Target, a bacterial DUF1937 domain-containing protein: MCGDQRIYLASPYSSDEQTVREYRYRIALKFTSAHLTHGRAIFSPIVNGVSLSGTRDHLWGFVHWKDYDLSFLQHWATELWVLCLGGWDESEGVLTEIKEAQELGLHVYFLEEADV

Starting design, a 93-residue minibinder: SFEEDLREAMARVEEYFPDVKITVTFEEDEEGERVRIEFEFLSDVQDMPIEDQIFLARVMYIARALEKLPDPGESEEGRKLLEELRKLVKELQ

Predicted starting complex, target first:
């Protein structure tokens, strides 16, 4: 059972290269799965959004993903974890999530790929 | 030299962040020379401004990337990583 820790996992995804997107998704998935197995309540907007988008295109235009993802940070998360994959500090999504976490007073933790 | 430039860059980080100790060690393995870069935090990182935390995360990312390379001073990637580090360190001045 998860304790009072609720983790929002920020990680980069977008790239012109499909192989980069697939890698980023796979690592986010592995990381999220490992922590769930250890009983941690962790949410990855990348794992959630990519998995849902890959099932049906009709979700793409219906869901405003930015607001959807941020609502978890704003109303559910107790802390932000940043998975520092290559290019993480150039990702507008990741930088936005860091800024929002700071404004909410949430602790931000920077994690290495090796921590997966 | 690569080693001198790397040590200089890391020394500047230590100078700006007195609660961060950075140890740079060059070692030989079967694939060539390897660098190991250890970070020790003498105070709680969460007490730092977020911009400083981001800066240190960038430095640590480069450090880990350099550690994955054999003979980093002899490789184009290693030289590029060092140049990125030196650019980051310039922002401290």
């Amino acid at each position: 059972m998860c304790g009072d820790q609720r983790i929002y996992l920020a990680s980069p995804y977008s790239s012109d290269e499909q192989t980069v997107r697939e890698y980023r998704y796979r690592i986010a998935l592995k990381f999220t799965s490992a922590h769930l197995t250890h009983g941690r309540a962790i949410f990855s907007p990348i794992v959630n959004g990519v998995s849902l988008s890959g099932t049906r295109d009709h979700l793409w235009g219906f869901v405003h993903w930015k607001d959807y993802d941020l609502s978890f940070l704003q109303h559910w998360a107790t802390e932000l974890w940043v998975l520092c994959l290559g290019g993480w500090d150039e990702s507008e999504g990741v930088l936005t999530e860091i800024k929002e976490a700071q404004e909410l007073g949430l602790h931000v933790y920077f994690l290495e790929e090796a921590d997966v | 030299s690569f080693e001198e430039d790397l040590r200089e860059a890391m020394a500047r980080v230590e100078e700006y962040f007195p609660d961060v100790k950075i140890t740079v060690t060059f070692e030989e393995d079967e694939e060539g020379e390897r660098v190991r870069i250890e970070f020790e935090f003498l105070s709680d990182v969460q007490d730092m401004p977020i911009e400083d935390q981001i800066f240190l995360a960038r430095v640590m990312y480069i450090a880990r990337a350099l550690e994955k390379l054999p003979d980093p001073g002899e490789s184009e990637e290693g030289r590029k990583l060092l140049e990125e580090l030196r650019k980051l360190v310039k922002e401290l001045q």

The site combines a target strand (V108, Y109, F110), helical residues (W88, D89, I98, Q102) and nearby loops. The binder lays helix 2 across this surface, while its loop residue Q46 reaches the strand. All structures and outcomes here are computed: a model's assessment of the interface decides each comparison, and nothing is measured.

Step 1 is R58I, replacing a helix 2 arginine that rests against target D89 and forms a salt bridge with it. With R58I in place, the target is predicted to be engaged far worse than by the starting design, which is retained. The model finds no reliable bound arrangement. In this sequence background, the charge pair may be an important anchor.

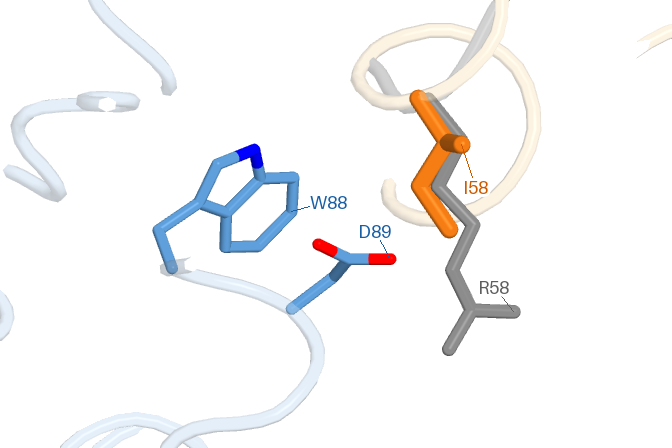
R58I beside target W88 and D89, with the old side chain gray, the new one orange and target residues blue. Throughout, dashed lines are the polar contacts of just the one model drawn; only those that persist from model to model count as bonds in the text.

Step 2 is Y61H, at a helix 2 tyrosine that lies against target G86. For this variant, we would expect stronger binding than the starting design's, and it becomes the best design so far. H61 hydrogen-bonds to the target's C84 backbone and to E112, and contacts L85 and E112. Elsewhere, binder Q46 loses its hydrogen bond to target H107, I50 its contact with F110, and R64 its salt bridge with E112. The compact imidazole, able to donate and accept hydrogen bonds, probably suits these loops well enough to outweigh the losses.

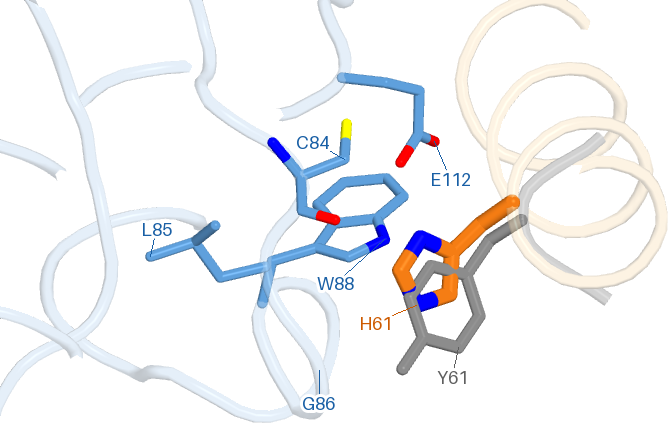
Y61H with target C84, L85, G86, W88 and E112.

Step 3 combines R58I and A65Q in helix 2. R58 now touches target W88 as well as its salt-bridge partner D89, while A65 has no stable contact. In the model, the pair appears to boost binding, and both swaps are carried forward. I58 sits against W88 and D89, and Q65 grazes target E112. The salt bridge is thus dispensable here, perhaps because nonpolar contact with W88 suffices once H61 anchors the helix. Q65 could also explain the contrast with step 1.

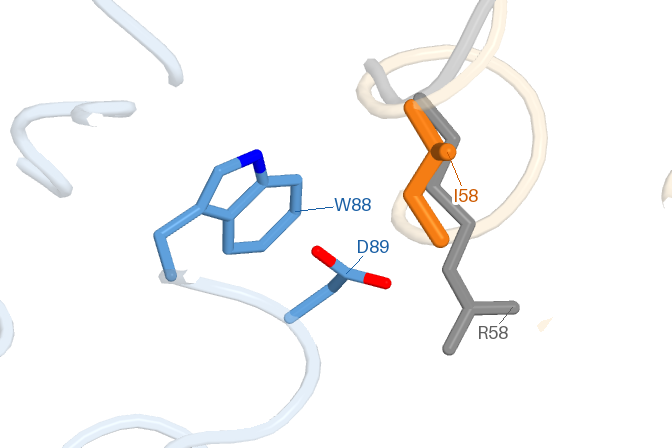
R58I with target W88 and D89.

Step 4 introduces I58H and H61L. I58 contacts target W88 and D89, and H61 hydrogen-bonds to target C84 and E112. Following these swaps, the binder is predicted to hold the target far less tightly than the best design so far, and both are dropped. No dependable complex emerges. Leucine cannot make the imidazole's hydrogen bonds, although the change at 58 may also contribute.

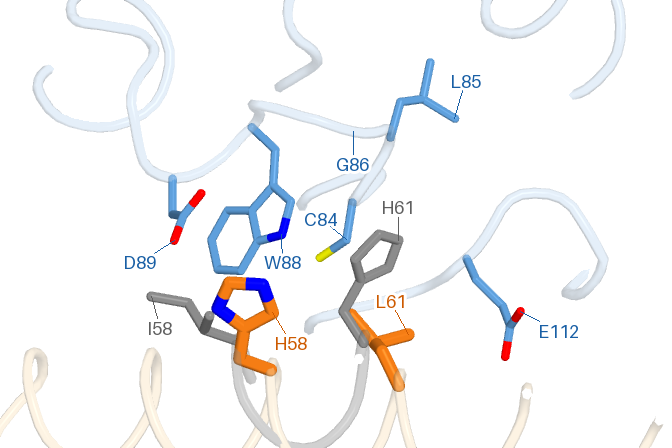
H61L and I58H with target C84, G86, W88, D89 and E112.

Step 5 pairs H61F, at the same hydrogen-bonding histidine, with E76P, at a helix 3 position lacking steady target contact. This variant may well bind far less tightly than the best design so far, the model suggests, and it is set aside. Its placement on the target is uncertain. Phenylalanine keeps a ring but lacks the polar nitrogens, and proline may disturb helix 3, so either could be responsible.

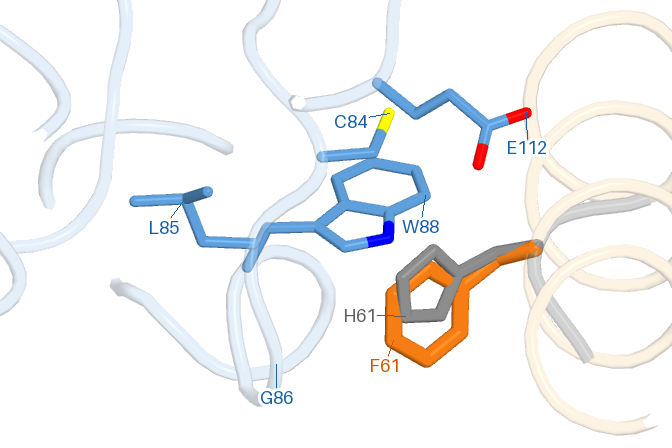
H61F with target C84, L85, G86, W88 and E112.

Step 6 is D71R, in a binder loop position with no lasting target contact. The predicted result is likely on par with the best design so far, which stays unchanged. R71 finds no steady partner either, which probably explains why reversing the charge matters little.

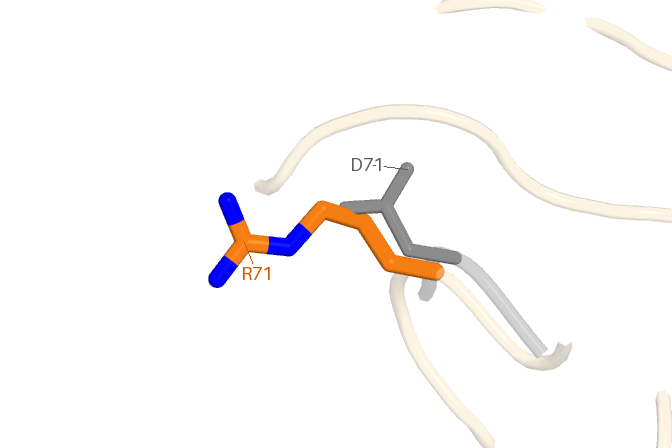
D71R, with no target residue close enough to be drawn.

Step 7 makes Q53A and I54N in helix 2. Q53 brushes target V108 and F110, while I54 nestles against target W88, I98 and F110. With both in place, modelled engagement is far worse than for the best design so far, and neither is kept. The binder has no well-defined position. A polar amide facing this hydrophobic patch is a plausible cause, though it is not separated from Q53A.

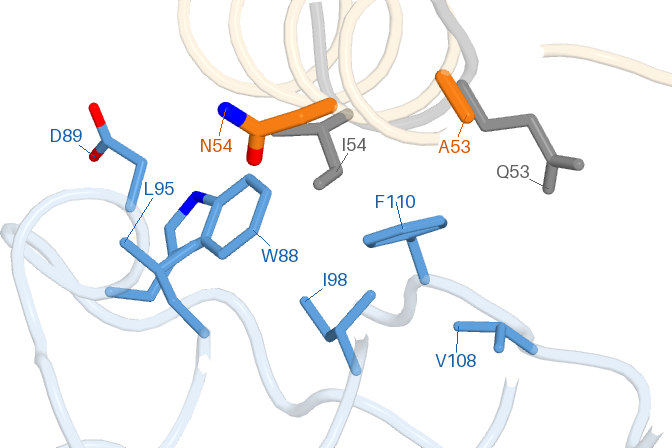
I54N and Q53A laid onto the earlier design's pose, with target W88, I98, V108 and F110.

Step 8 makes I50Y and A57Y, also in helix 2. I50 contacts target I98, Q102 and V108, and A57 lies against target W88 and F110. We would expect this variant to bind much more weakly than the best design so far, and it is discarded. The model cannot place it with confidence. Tyrosine's bulk at either position may keep the helix from seating closely.

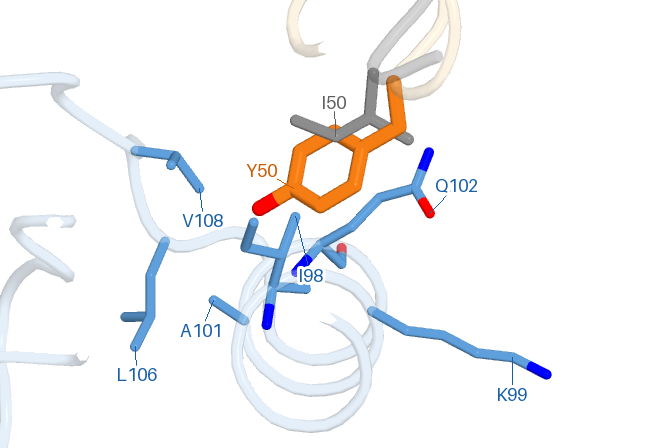
I50Y laid onto the earlier design's pose, with target I98, Q102, L106 and V108.

Step 9 combines Y16R and Q46H. Y16, in helix 1, has no steady target contact, while Q46 touches target H107 and hydrogen-bonds to the V108 backbone. By the prediction, the pair appears to improve binding, giving a new best design so far. H46 gives up the hydrogen bond but lies against target H107 and Y109, and R16 stays out of the interface. Packing among the rings is a reasonable explanation, although an indirect effect of R16 remains possible.

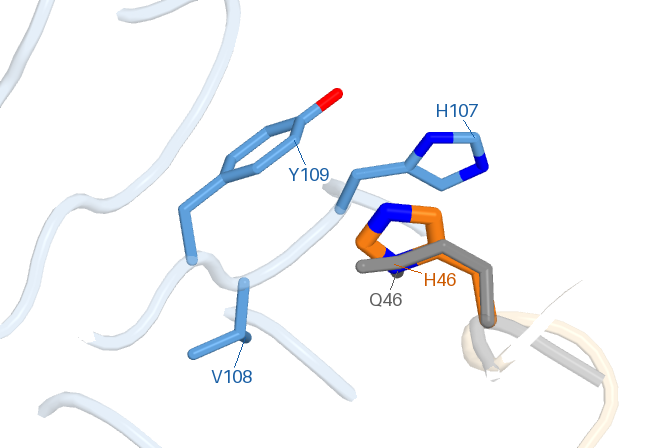
Q46H with target H107, V108 and Y109.

Step 10 is R64F, at a helix 2 arginine resting against target E112. Following this swap, the binder is expected to bind far less tightly than the best design so far, so R64 stays. No trustworthy bound structure results. Even without a steady salt bridge, a flexible cation probably suits the acidic E112 better than a rigid, nonpolar ring does.

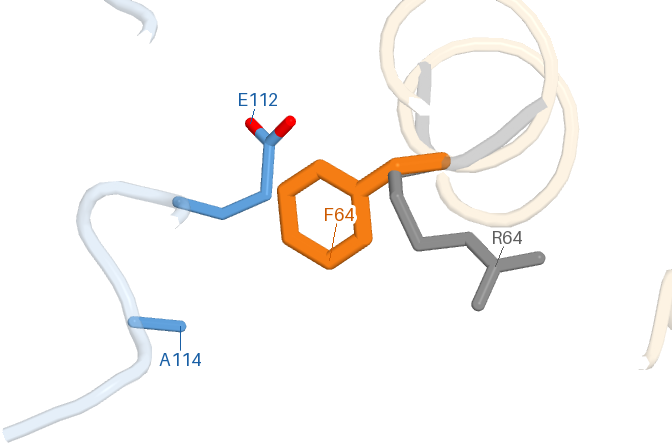
R64F laid onto the earlier design's pose, with target E112 and A114.

Step 11 introduces H46S and Q53R. H46 contacts target H107 and Y109, and Q53 only skims target V108 and F110. As modelled, the variant may well bind far less tightly than the best design so far, and it is dropped. Its binding geometry is unresolved. Serine may be too small to cover the target rings, or arginine may bring unwelcome charge and bulk to the nonpolar strand residues.

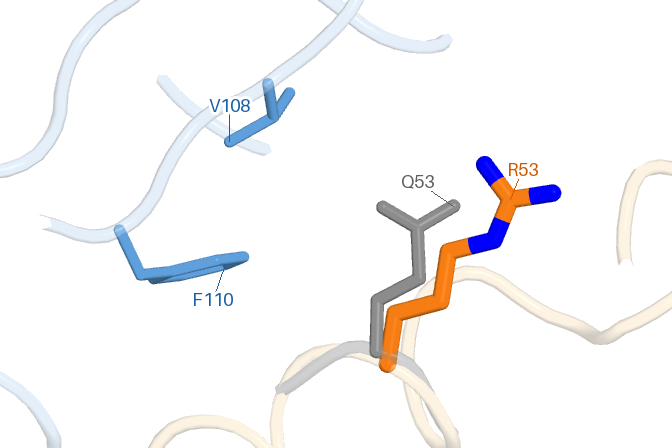
Q53R laid onto the earlier design's pose, with target V108 and F110.

Step 12 makes I50H and I54L. Both isoleucines touch target I98, and I50 also meets Q102 and V108. The prediction is of a likely much poorer binder than the best design so far, so both isoleucines remain. The model settles on no convincing complex. Histidine adds polarity to a largely hydrophobic contact and leucine alters the branching, and either might spoil the fit.

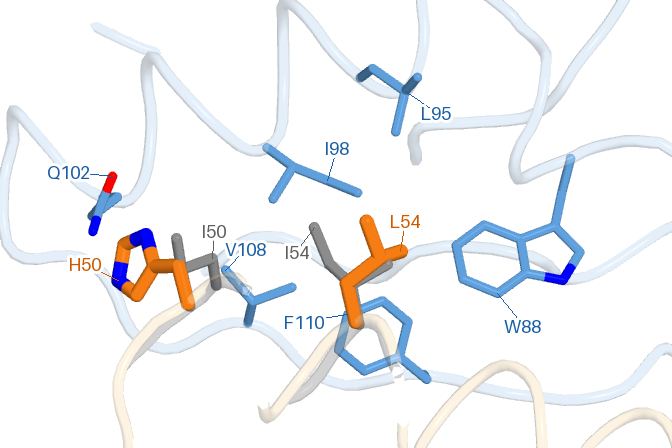
I50H and I54L laid onto the earlier design's pose, with target W88, I98, Q102, V108 and F110.

Step 13 pairs H46N, at the histidine against target H107 and Y109, with S75G, at a loop serine without stable target contact. With these in place, computed engagement is far worse than for the best design so far, and neither is adopted. N46 touches and hydrogen-bonds to H107 but leaves Y109, and binder H61 loses its packing against target C84. The new bond may not repay the lost ring contact, though added flexibility at G75 could also matter.

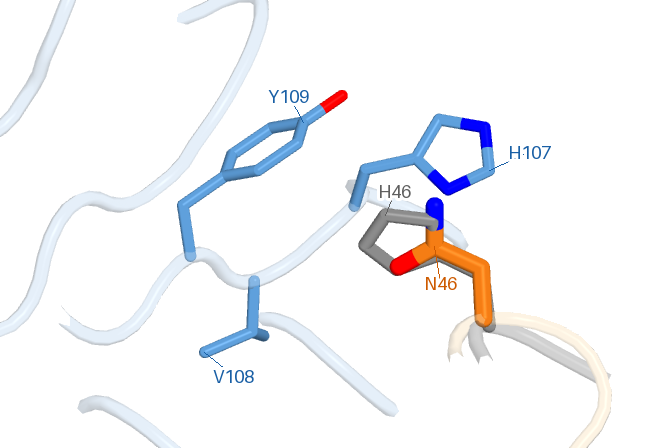
H46N with target H107, V108 and Y109.

Step 14 combines H46Q, returning the residue beside target H107 and Y109 to glutamine, with Q65L, at a residue that lightly touches target E112. We would expect much weaker binding than for the best design so far, which is retained. Q46 contacts H107 and regains the hydrogen bond to the V108 backbone, but misses Y109. L65 has no steady contact, and H61 again stops packing against target C84. This fits a preference for a ring at 46 without isolating it.

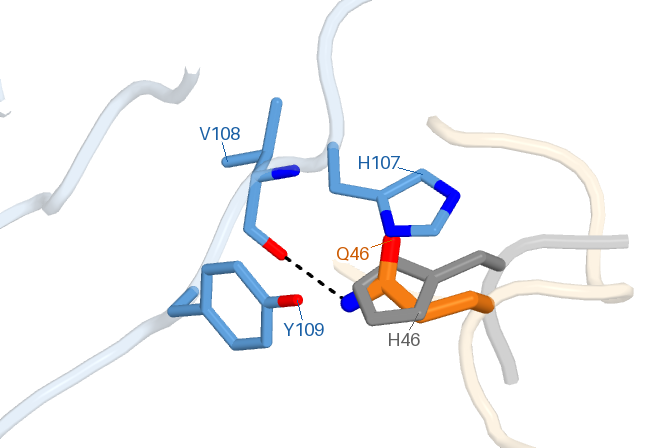
H46Q with target H107, V108 and Y109.

Step 15 makes Q53M and H61Y. Q53 has marginal contact with target V108 and F110, while H61 both touches and hydrogen-bonds to target C84 and E112. In the model, the pair appears to compromise binding severely, and it is not kept. No reliable placement is found. Tyrosine probably cannot reproduce histidine's hydrogen-bond geometry, in line with step 2, but M53 may share the responsibility.

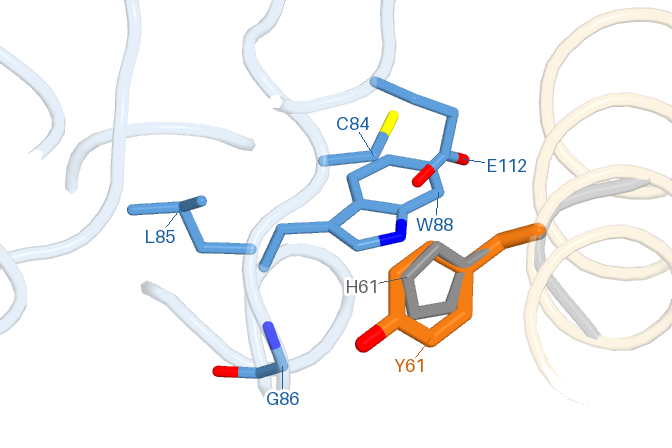
H61Y laid onto the earlier design's pose, with target C84, L85, G86, W88 and E112.

Step 16 is F17Y, at a binder loop residue without persistent target contact. Following this swap, the binder is predicted to bind about as tightly as the best design so far, which stands. Y17 also makes no steady contact, so its hydroxyl presumably adds nothing to the interface.

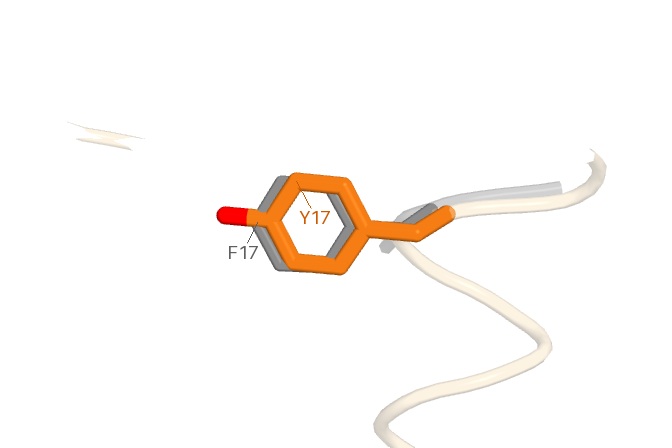
F17Y, with no target residue close enough to be drawn.

The best design overall carries Y16R, Q46H, R58I, Y61H and A65Q. It is predicted to bind far better than the starting design, and its interface is modelled with confidence.

Final design: SFEEDLREAMARVEERFPDVKITVTFEEDEEGERVRIEFEFLSDVHDMPIEDQIFLAIVMHIARQLEKLPDPGESEEGRKLLEELRKLVKELQ

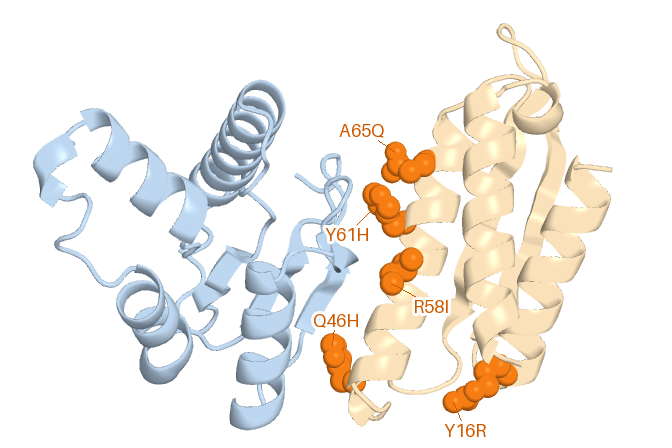
The final complex, with the target pale blue, the binder pale orange and side chains that differ from the start as orange spheres.

For this target, the predictions favor a helix with a nonpolar face followed by polar anchors. Binder I50 and I54 cover the patch around target I98, the small A57 fits against target W88 and F110, and I58 meets target W88 and D89. Isoleucine at 58 is favored in the company of H61 and Q65, but not as a lone swap in the starting design. The clearest evidence, from single swaps, supports histidine at 61, hydrogen-bonding to the target's C84 backbone and E112, and arginine at 64 beside E112. Paired swaps also point to histidine at loop position 46, against target H107 and Y109.

The predictions disfavor phenylalanine at 64. With the caution that these swaps come in pairs, they also argue against leucine or phenylalanine at 61, serine or an amide at 46, and bulkier, more polar or differently branched residues at 50, 54 and 57. Every variant replacing Q53 fares poorly too, though always alongside another interface swap. Single swaps away from the interface, at 17 and 71, offer no predicted gain.